Student: Which surface of the target does this nanobody cover?

Tutor: A patch of helices and a connecting loop on the CARD domain of rat caspase-1. All the structures and binding effects here come from computation rather than measurement.

Student: The target sequence is: MADKVLRAKRKQFINSVSVGTINGLLDELLEKRVLNQEEMDTIKLANITVMEKARDLCDHVTKKGPRASQMFITYICNEDCYLAEILELQS

The starting nanobody is: QLQLVESGGGLVQAGGSLRLSCTASGSAYYMGWFRQGPGKEREFVAVIDLNRGSTYYVDSVKGRFTISRDNAKNTLYLQMNSLKSEDTAVYYCAAADSEDFIDWDYWGKGTRVTVSS

Folding the sequences together gives this model.
């Protein structure tokens, strides 16, 4: 389901995401309690590059299952139409 | 422009200890230690939030390494105990000067740690 979609788009997400969208995803997923503060801090602090932060974020959300992955995808579709198009998430 | 100077690296026997130091030329929101072993990508070791004092460690060093700072000297330390051969790496001090998105923009040149068995 949504976690399988996110897994399939993992490489494209990592290579294409902007800092602004990563920040927005982190904030949204913390607000929706998909991520806790420790997870958010780890993604931000333990990773050197934007691409590494994107990888860690994407992998954390994918592992949390289809509902978390759907929230991730929905955010992108609503807030970053360019990325949504690149990832072919639009129907 | 923030400058970081590491020191304290060297050759040590397995089970031994070293303390690394990193002197900063100014203030930052976060400082940390990263390392790059032979043929490996640079990896996270430890980070401290300079305002809150919270610390974060990679699992492989928890209980063995301690990150700390001397506010008066603007110096970051990494106390490394119970060293293992897999700890052999060049250790880099890094700093982030933004609270909102942590970009590790400032790096030292590194200090080599070699752990022999």
């Amino acid at each position: 389901m949504a976690d399988k979609v996110l897994r399939a788009k993992r490489k494209q997400f990592i290579n294409s995401v902007s800092v602004g969208t990563i920040n927005g995803l982190l904030d949204e997923l913390l607000e929706k309690r998909v991520l806790n503060q420790e997870e958010m801090d780890t993604i931000k602090l333990a990773n050197i590059t934007v691409m590494e932060k994107a990888r860690d974020l994407c992998d954390h959300v994918t592992k949390k299952g289809p509902r978390a992955s759907q929230m991730f995808i929905t955010y992108i579709c609503n807030e970053d139409c360019y990325l949504a198009e690149i990832l072919e998430l639009q129907s | 422009q923030l400058q970081l100077v590491e020191s304290g690296g060297g050759l040590v026997q397995a089970g031994g200890s070293l303390r690394l130091s990193c002197t900063a030329s100014g203030s930052a929101y976060y400082m940390g230690w990263f390392r790059q072993g032979p043929g490996k990508e640079r990896e996270f070791v430890a980070v401290i939030d300079l305002n809150r004092g919270s610390t974060y460690y990679v699992d492989s060093v928890k209980g063995r390494f301690t990150i700390s700072r001397d506010n008066a000297k603007n110096t970051l330390y990494l106390q490394m105990n119970s060293l293992k051969s897999e700890d052999t790496a060049v250790y880099y001090c890094a700093a982030a000067d933004s609270e909102d998105f942590i970009d590790w923009d400032y790096w030292g040149k590194g200090t080599r740690v070699t752990v022999s068995s």

Numbering runs sequentially along each chain, with no antibody scheme. Each round edits the best design so far, the template. Does A96S make the binder less effective?

Tutor: No, it is predicted to be about equally effective. Position 96 lies at the base of CDR3. With either alanine or serine there, the nanobody has no reliable placement on the target, so there are no contacts to compare. The template stays.

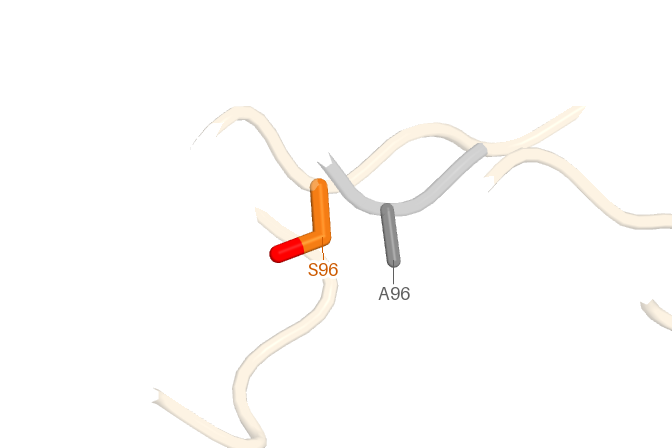
The A96S edit, with no target residue near enough to draw; close-ups show old side chains in gray, new ones in orange and target residues in blue. Dashes in these pictures mark polar contacts in a single prediction; the description keeps to bonds found in a majority of the models.

Student: Do N51S in CDR2 and F101Y, I102W and W104Y in CDR3 together compromise recognition?

Tutor: No, predicted recognition is about the same. Unlike the template, this variant has definable contacts. Its Tyr101 meets target Val19, Trp102 lies against Ile22, Asn23, Lys44 and Lys53, and Tyr104 hydrogen-bonds to the Leu45 backbone. Ser51 makes no lasting contact. The contacts don't explain the lack of gain, and the edits are dropped.

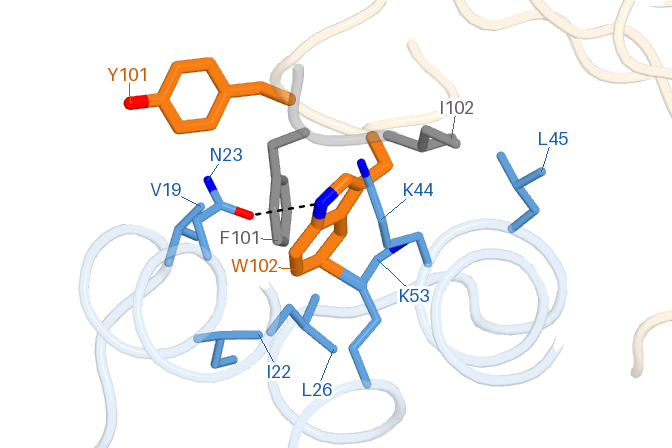
I102W and F101Y with target Val19, Ile22, Asn23, Leu26, Lys44, Leu45 and Lys53.

Student: Does Y30V, in CDR1, hurt binding?

Tutor: No, it is predicted to help. With Tyr30 the docking is uncertain, whereas Val30 rests against target Leu45. A compact, nonpolar side chain probably fits beside that leucine better than a large ring. Y30V enters the template.

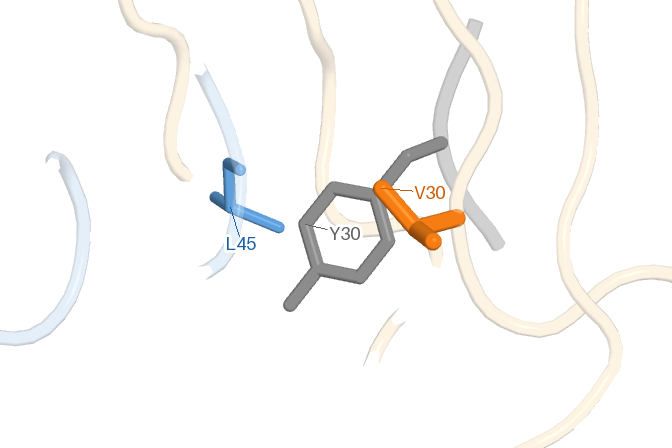
Y30V with target Leu45.

Student: What is the net effect of combining D49S, S54T, F101Y and D103G?

Tutor: A large loss in predicted binding. In the template, Phe101 nestles among target Val19, Ile22, Asn23, Val50 and Lys53, while binder Asp49, Ser54 and Asp103 have no steady partners. The variant cannot be placed reliably. An added hydroxyl might disturb the ring's fit, but no single edit can be blamed. None is kept.

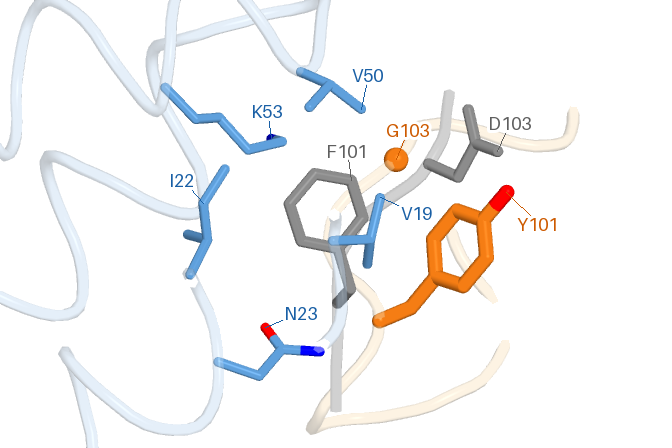
F101Y and D103G with target Val19, Ile22, Asn23, Val50 and Lys53.

Student: Does R52S render the binder less effective?

Tutor: Yes, it is predicted to be less effective. Arg52 in CDR2 forms a salt bridge with target Asp41. Serine has neither the charge nor the reach for that, which may be why the docking becomes uncertain. Arg52 stays.

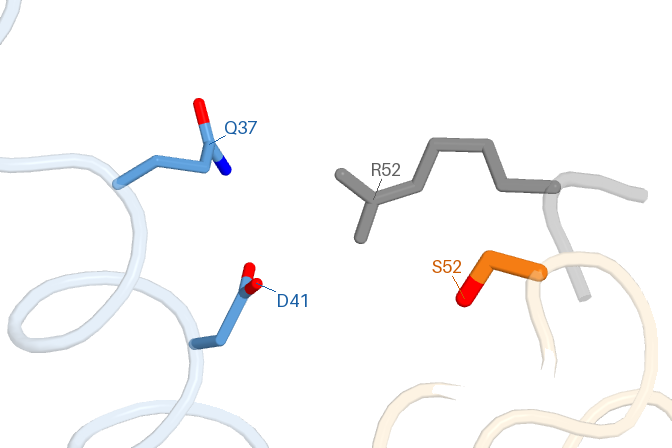
R52S with target Gln37 and Asp41.

Student: Does the combination of A96I, F101Y, I102W and W104Y compromise recognition?

Tutor: No, predicted recognition improves greatly. Two CDR3 positions roughly trade places. Trp102 takes over target Val19, Ile22 and Asn23 from Phe101, while Tyr101 only brushes Lys44 and Leu45, where Ile102 sits in the template. Position 102 keeps its backbone hydrogen bond to target Lys53.

Where Trp104 merely grazes the target, Tyr104 presses against Leu45 and hydrogen-bonds to its backbone. Binder Ile96 just reaches that leucine, and Tyr56 shifts from it to target Thr42. All four edits are carried forward and share the credit. Three also appear in the second round, so their value seems to depend on the surrounding sequence.

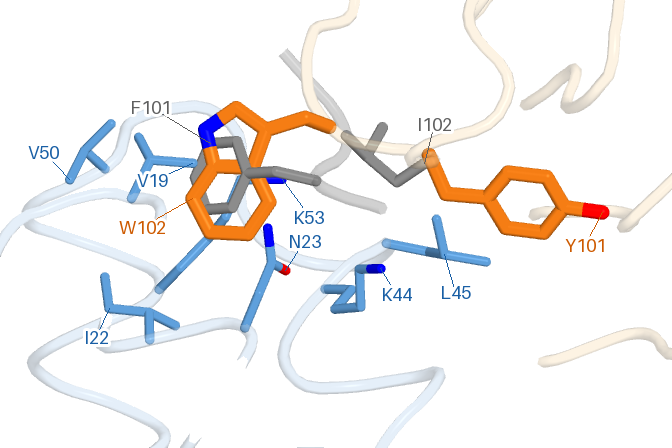
I102W and F101Y with target Val19, Ile22, Asn23, Lys44, Leu45, Val50 and Lys53.

Student: Does Y56S hurt binding?

Tutor: Yes, it hurts predicted binding. Tyr56, just past CDR2, lies across target Glu38, Asp41 and Thr42 and hydrogen-bonds to Asp41. Serine only skims Thr42, and is probably too short to cover this helix face. The template keeps tyrosine.

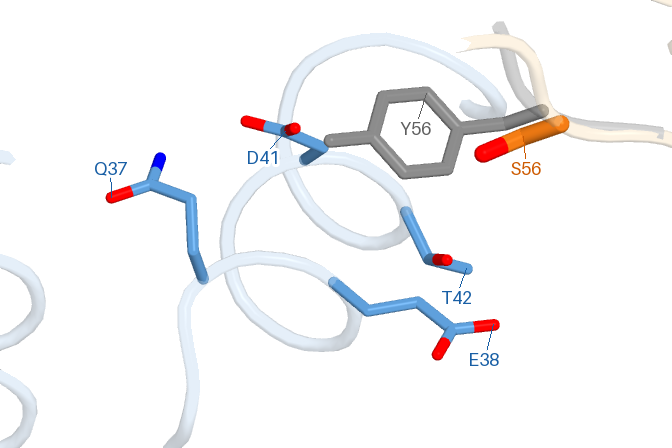
Y56S with target Gln37, Glu38, Asp41 and Thr42.

Student: And what is the net effect of Y56Q?

Tutor: A net loss in predicted binding. Glutamine does reach the target helix, touching Asp41 and hydrogen-bonding to Thr42 and the Glu38 backbone. Those bonds apparently cannot replace tyrosine's broad, rigid ring, which serine also lacks. Tyr56 stays.

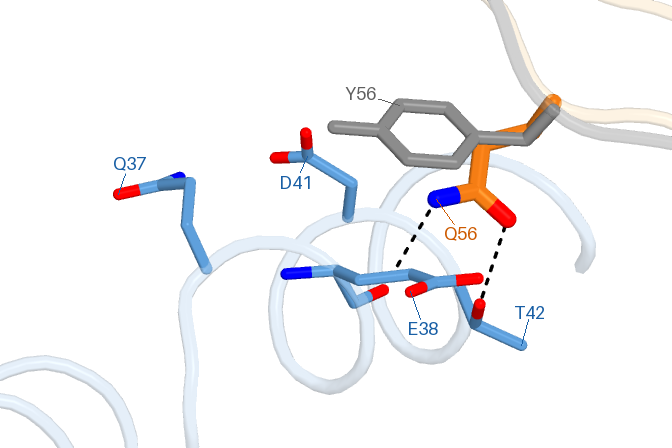
Y56Q with target Gln37, Glu38, Asp41 and Thr42.

Student: Does S54T alone make the binder less effective?

Tutor: No, it is expected to bind about equally well. Neither serine nor threonine at this CDR2 position holds a contact with the target, so the extra methyl group probably has little to act on. The template is unchanged.

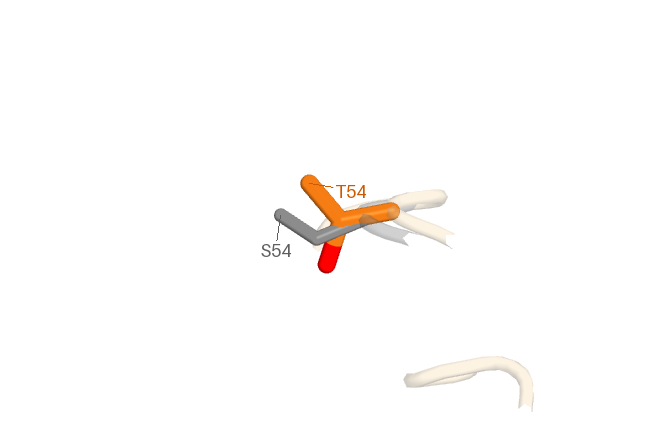
S54T, with no target residue near enough to draw.

Student: Does Y104M compromise recognition?

Tutor: Yes, predicted recognition is severely compromised. Tyr104 both leans on target Leu45 and bonds to its backbone. Methionine is hydrophobic but has no ring or hydroxyl, which may explain why no dependable binding arrangement emerges. The edit is dropped.

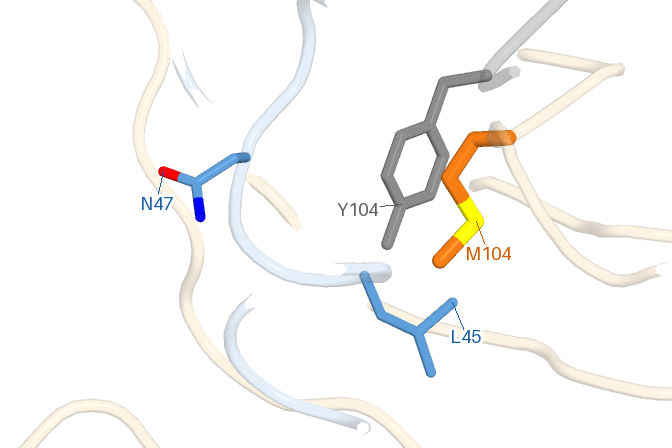
Y104M with target Leu45 and Asn47.

Student: Does D100E, in CDR3, hurt binding?

Tutor: Yes, modelled binding suffers. The charge is the same, but this residue's backbone hydrogen bond moves from target Lys44 to Asn23. Binder Trp102 loses Ile22 and Asn23 while gaining Leu45, Tyr101 gains Val19, and Tyr56 loses Thr42. The extra methylene seems to rearrange the loop unfavorably. Asp100 stays.

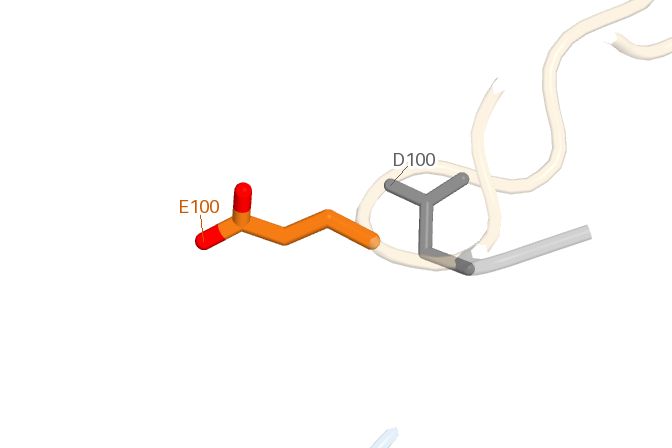
D100E, with no target residue near enough to draw.

Student: What is the net effect of V30T?

Tutor: A net loss in computed binding. Threonine resembles valine in shape and still meets target Leu45. Elsewhere, binder Tyr101 gains Val19, Tyr104 gains Asn47, and Asp103 bonds to the Val50 backbone, so the contacts alone don't explain the loss. Perhaps a hydroxyl, which the original tyrosine also carries, is unwelcome beside leucine. Val30 remains.

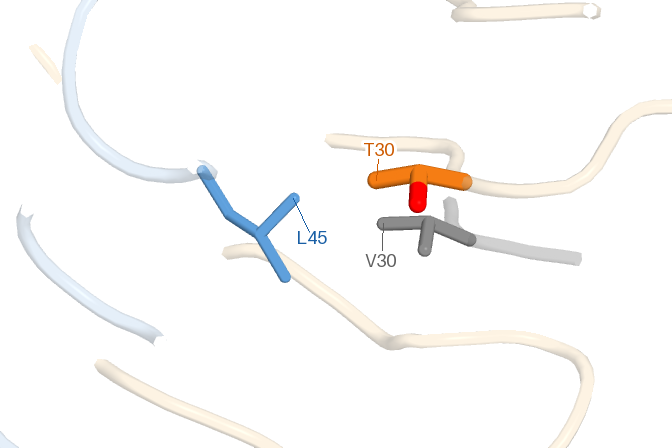
V30T with target Leu45.

Student: Does Y104V render the binder less effective?

Tutor: Yes, far less effective, by prediction. Tyrosine's packing and hydrogen bond at target Leu45 give way to an unsettled complex. Since valine and methionine fare alike, hydrophobicity alone appears insufficient here. The template keeps Tyr104.

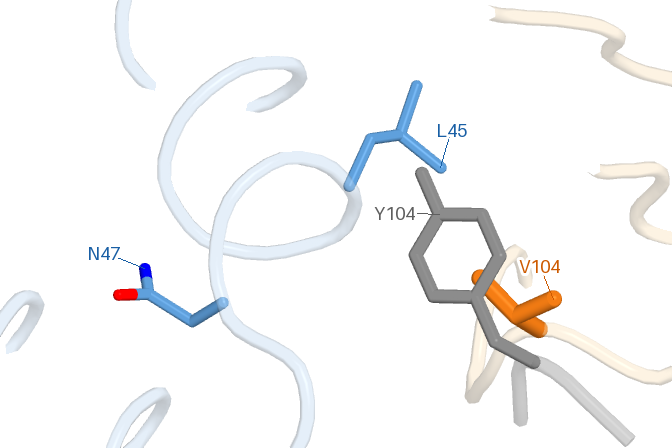
Y104V with target Leu45 and Asn47.

Student: Does W102G compromise recognition?

Tutor: No, predicted recognition improves. Glycine gives up tryptophan's packing against target Val19, Ile22, Asn23, Lys44 and Lys53, but keeps the backbone hydrogen bond to Lys53. Binder Tyr56 switches its hydrogen bond from Asp41 to Thr42. Binder Lys62 gains a salt bridge with target Glu38, although binder Asp59 also brings a like charge near that glutamate.

Removing the bulky ring may let the flexible loop and the framework settle better, though the contacts don't establish that. W102G is kept.

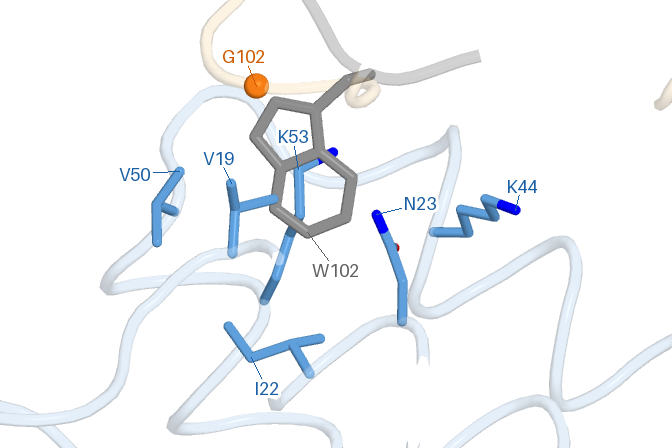
W102G with target Val19, Ile22, Asn23, Lys44, Val50 and Lys53.

Student: Which design is best overall?

Tutor: The one carrying Y30V, A96I, F101Y, I102G and W104Y relative to the start. It is predicted to bind far better than the starting nanobody, with a confidently modelled interface.

Its sequence is: QLQLVESGGGLVQAGGSLRLSCTASGSAYVMGWFRQGPGKEREFVAVIDLNRGSTYYVDSVKGRFTISRDNAKNTLYLQMNSLKSEDTAVYYCAAIDSEDYGDYDYWGKGTRVTVSS

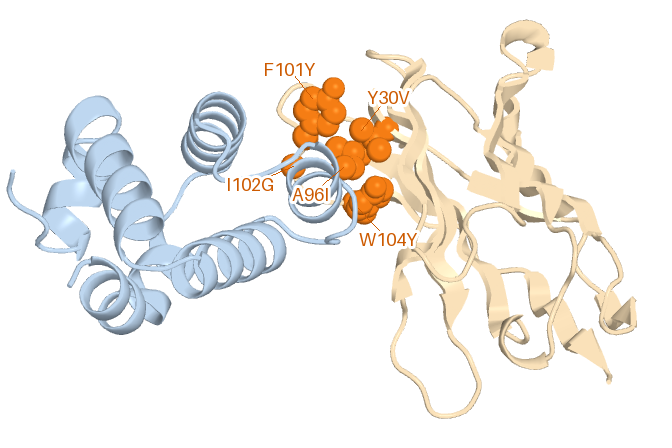
The whole final complex, with the target pale blue, the binder pale orange and side chains that differ from the start as orange spheres.

Student: So what does this target want from a binder?

Tutor: The predictions favor nonpolar packing around target Leu45 and the loop after it. Binder Val30, Val47 and Tyr101 gather around Leu45, Phe44 covers Ala46, and Phe34 and Trp107 meet Ile48. Position 30 does best small and nonpolar. Position 104 favors tyrosine, which in the final complex lies against target Asn47 and Ile48 and hydrogen-bonds to the backbones of Leu45 and Ile48.

Along the acidic helix face, they favor a tyrosine ring at binder position 56 and positive charge nearby. Lys62 pairs with target Glu38, and Arg52 outperforms serine in an earlier template, though its salt bridge is absent from the final contacts.

In CDR3, they favor Asp100 beside target Val19 and Asn23, and glycine at 102, where the backbone alone bonds to Lys53. Binder Asp103 adds a bond to the Val50 backbone. The changes to avoid are threonine or tyrosine at 30, serine or glutamine at 56, a longer acid at 100 and, especially, methionine or valine at 104.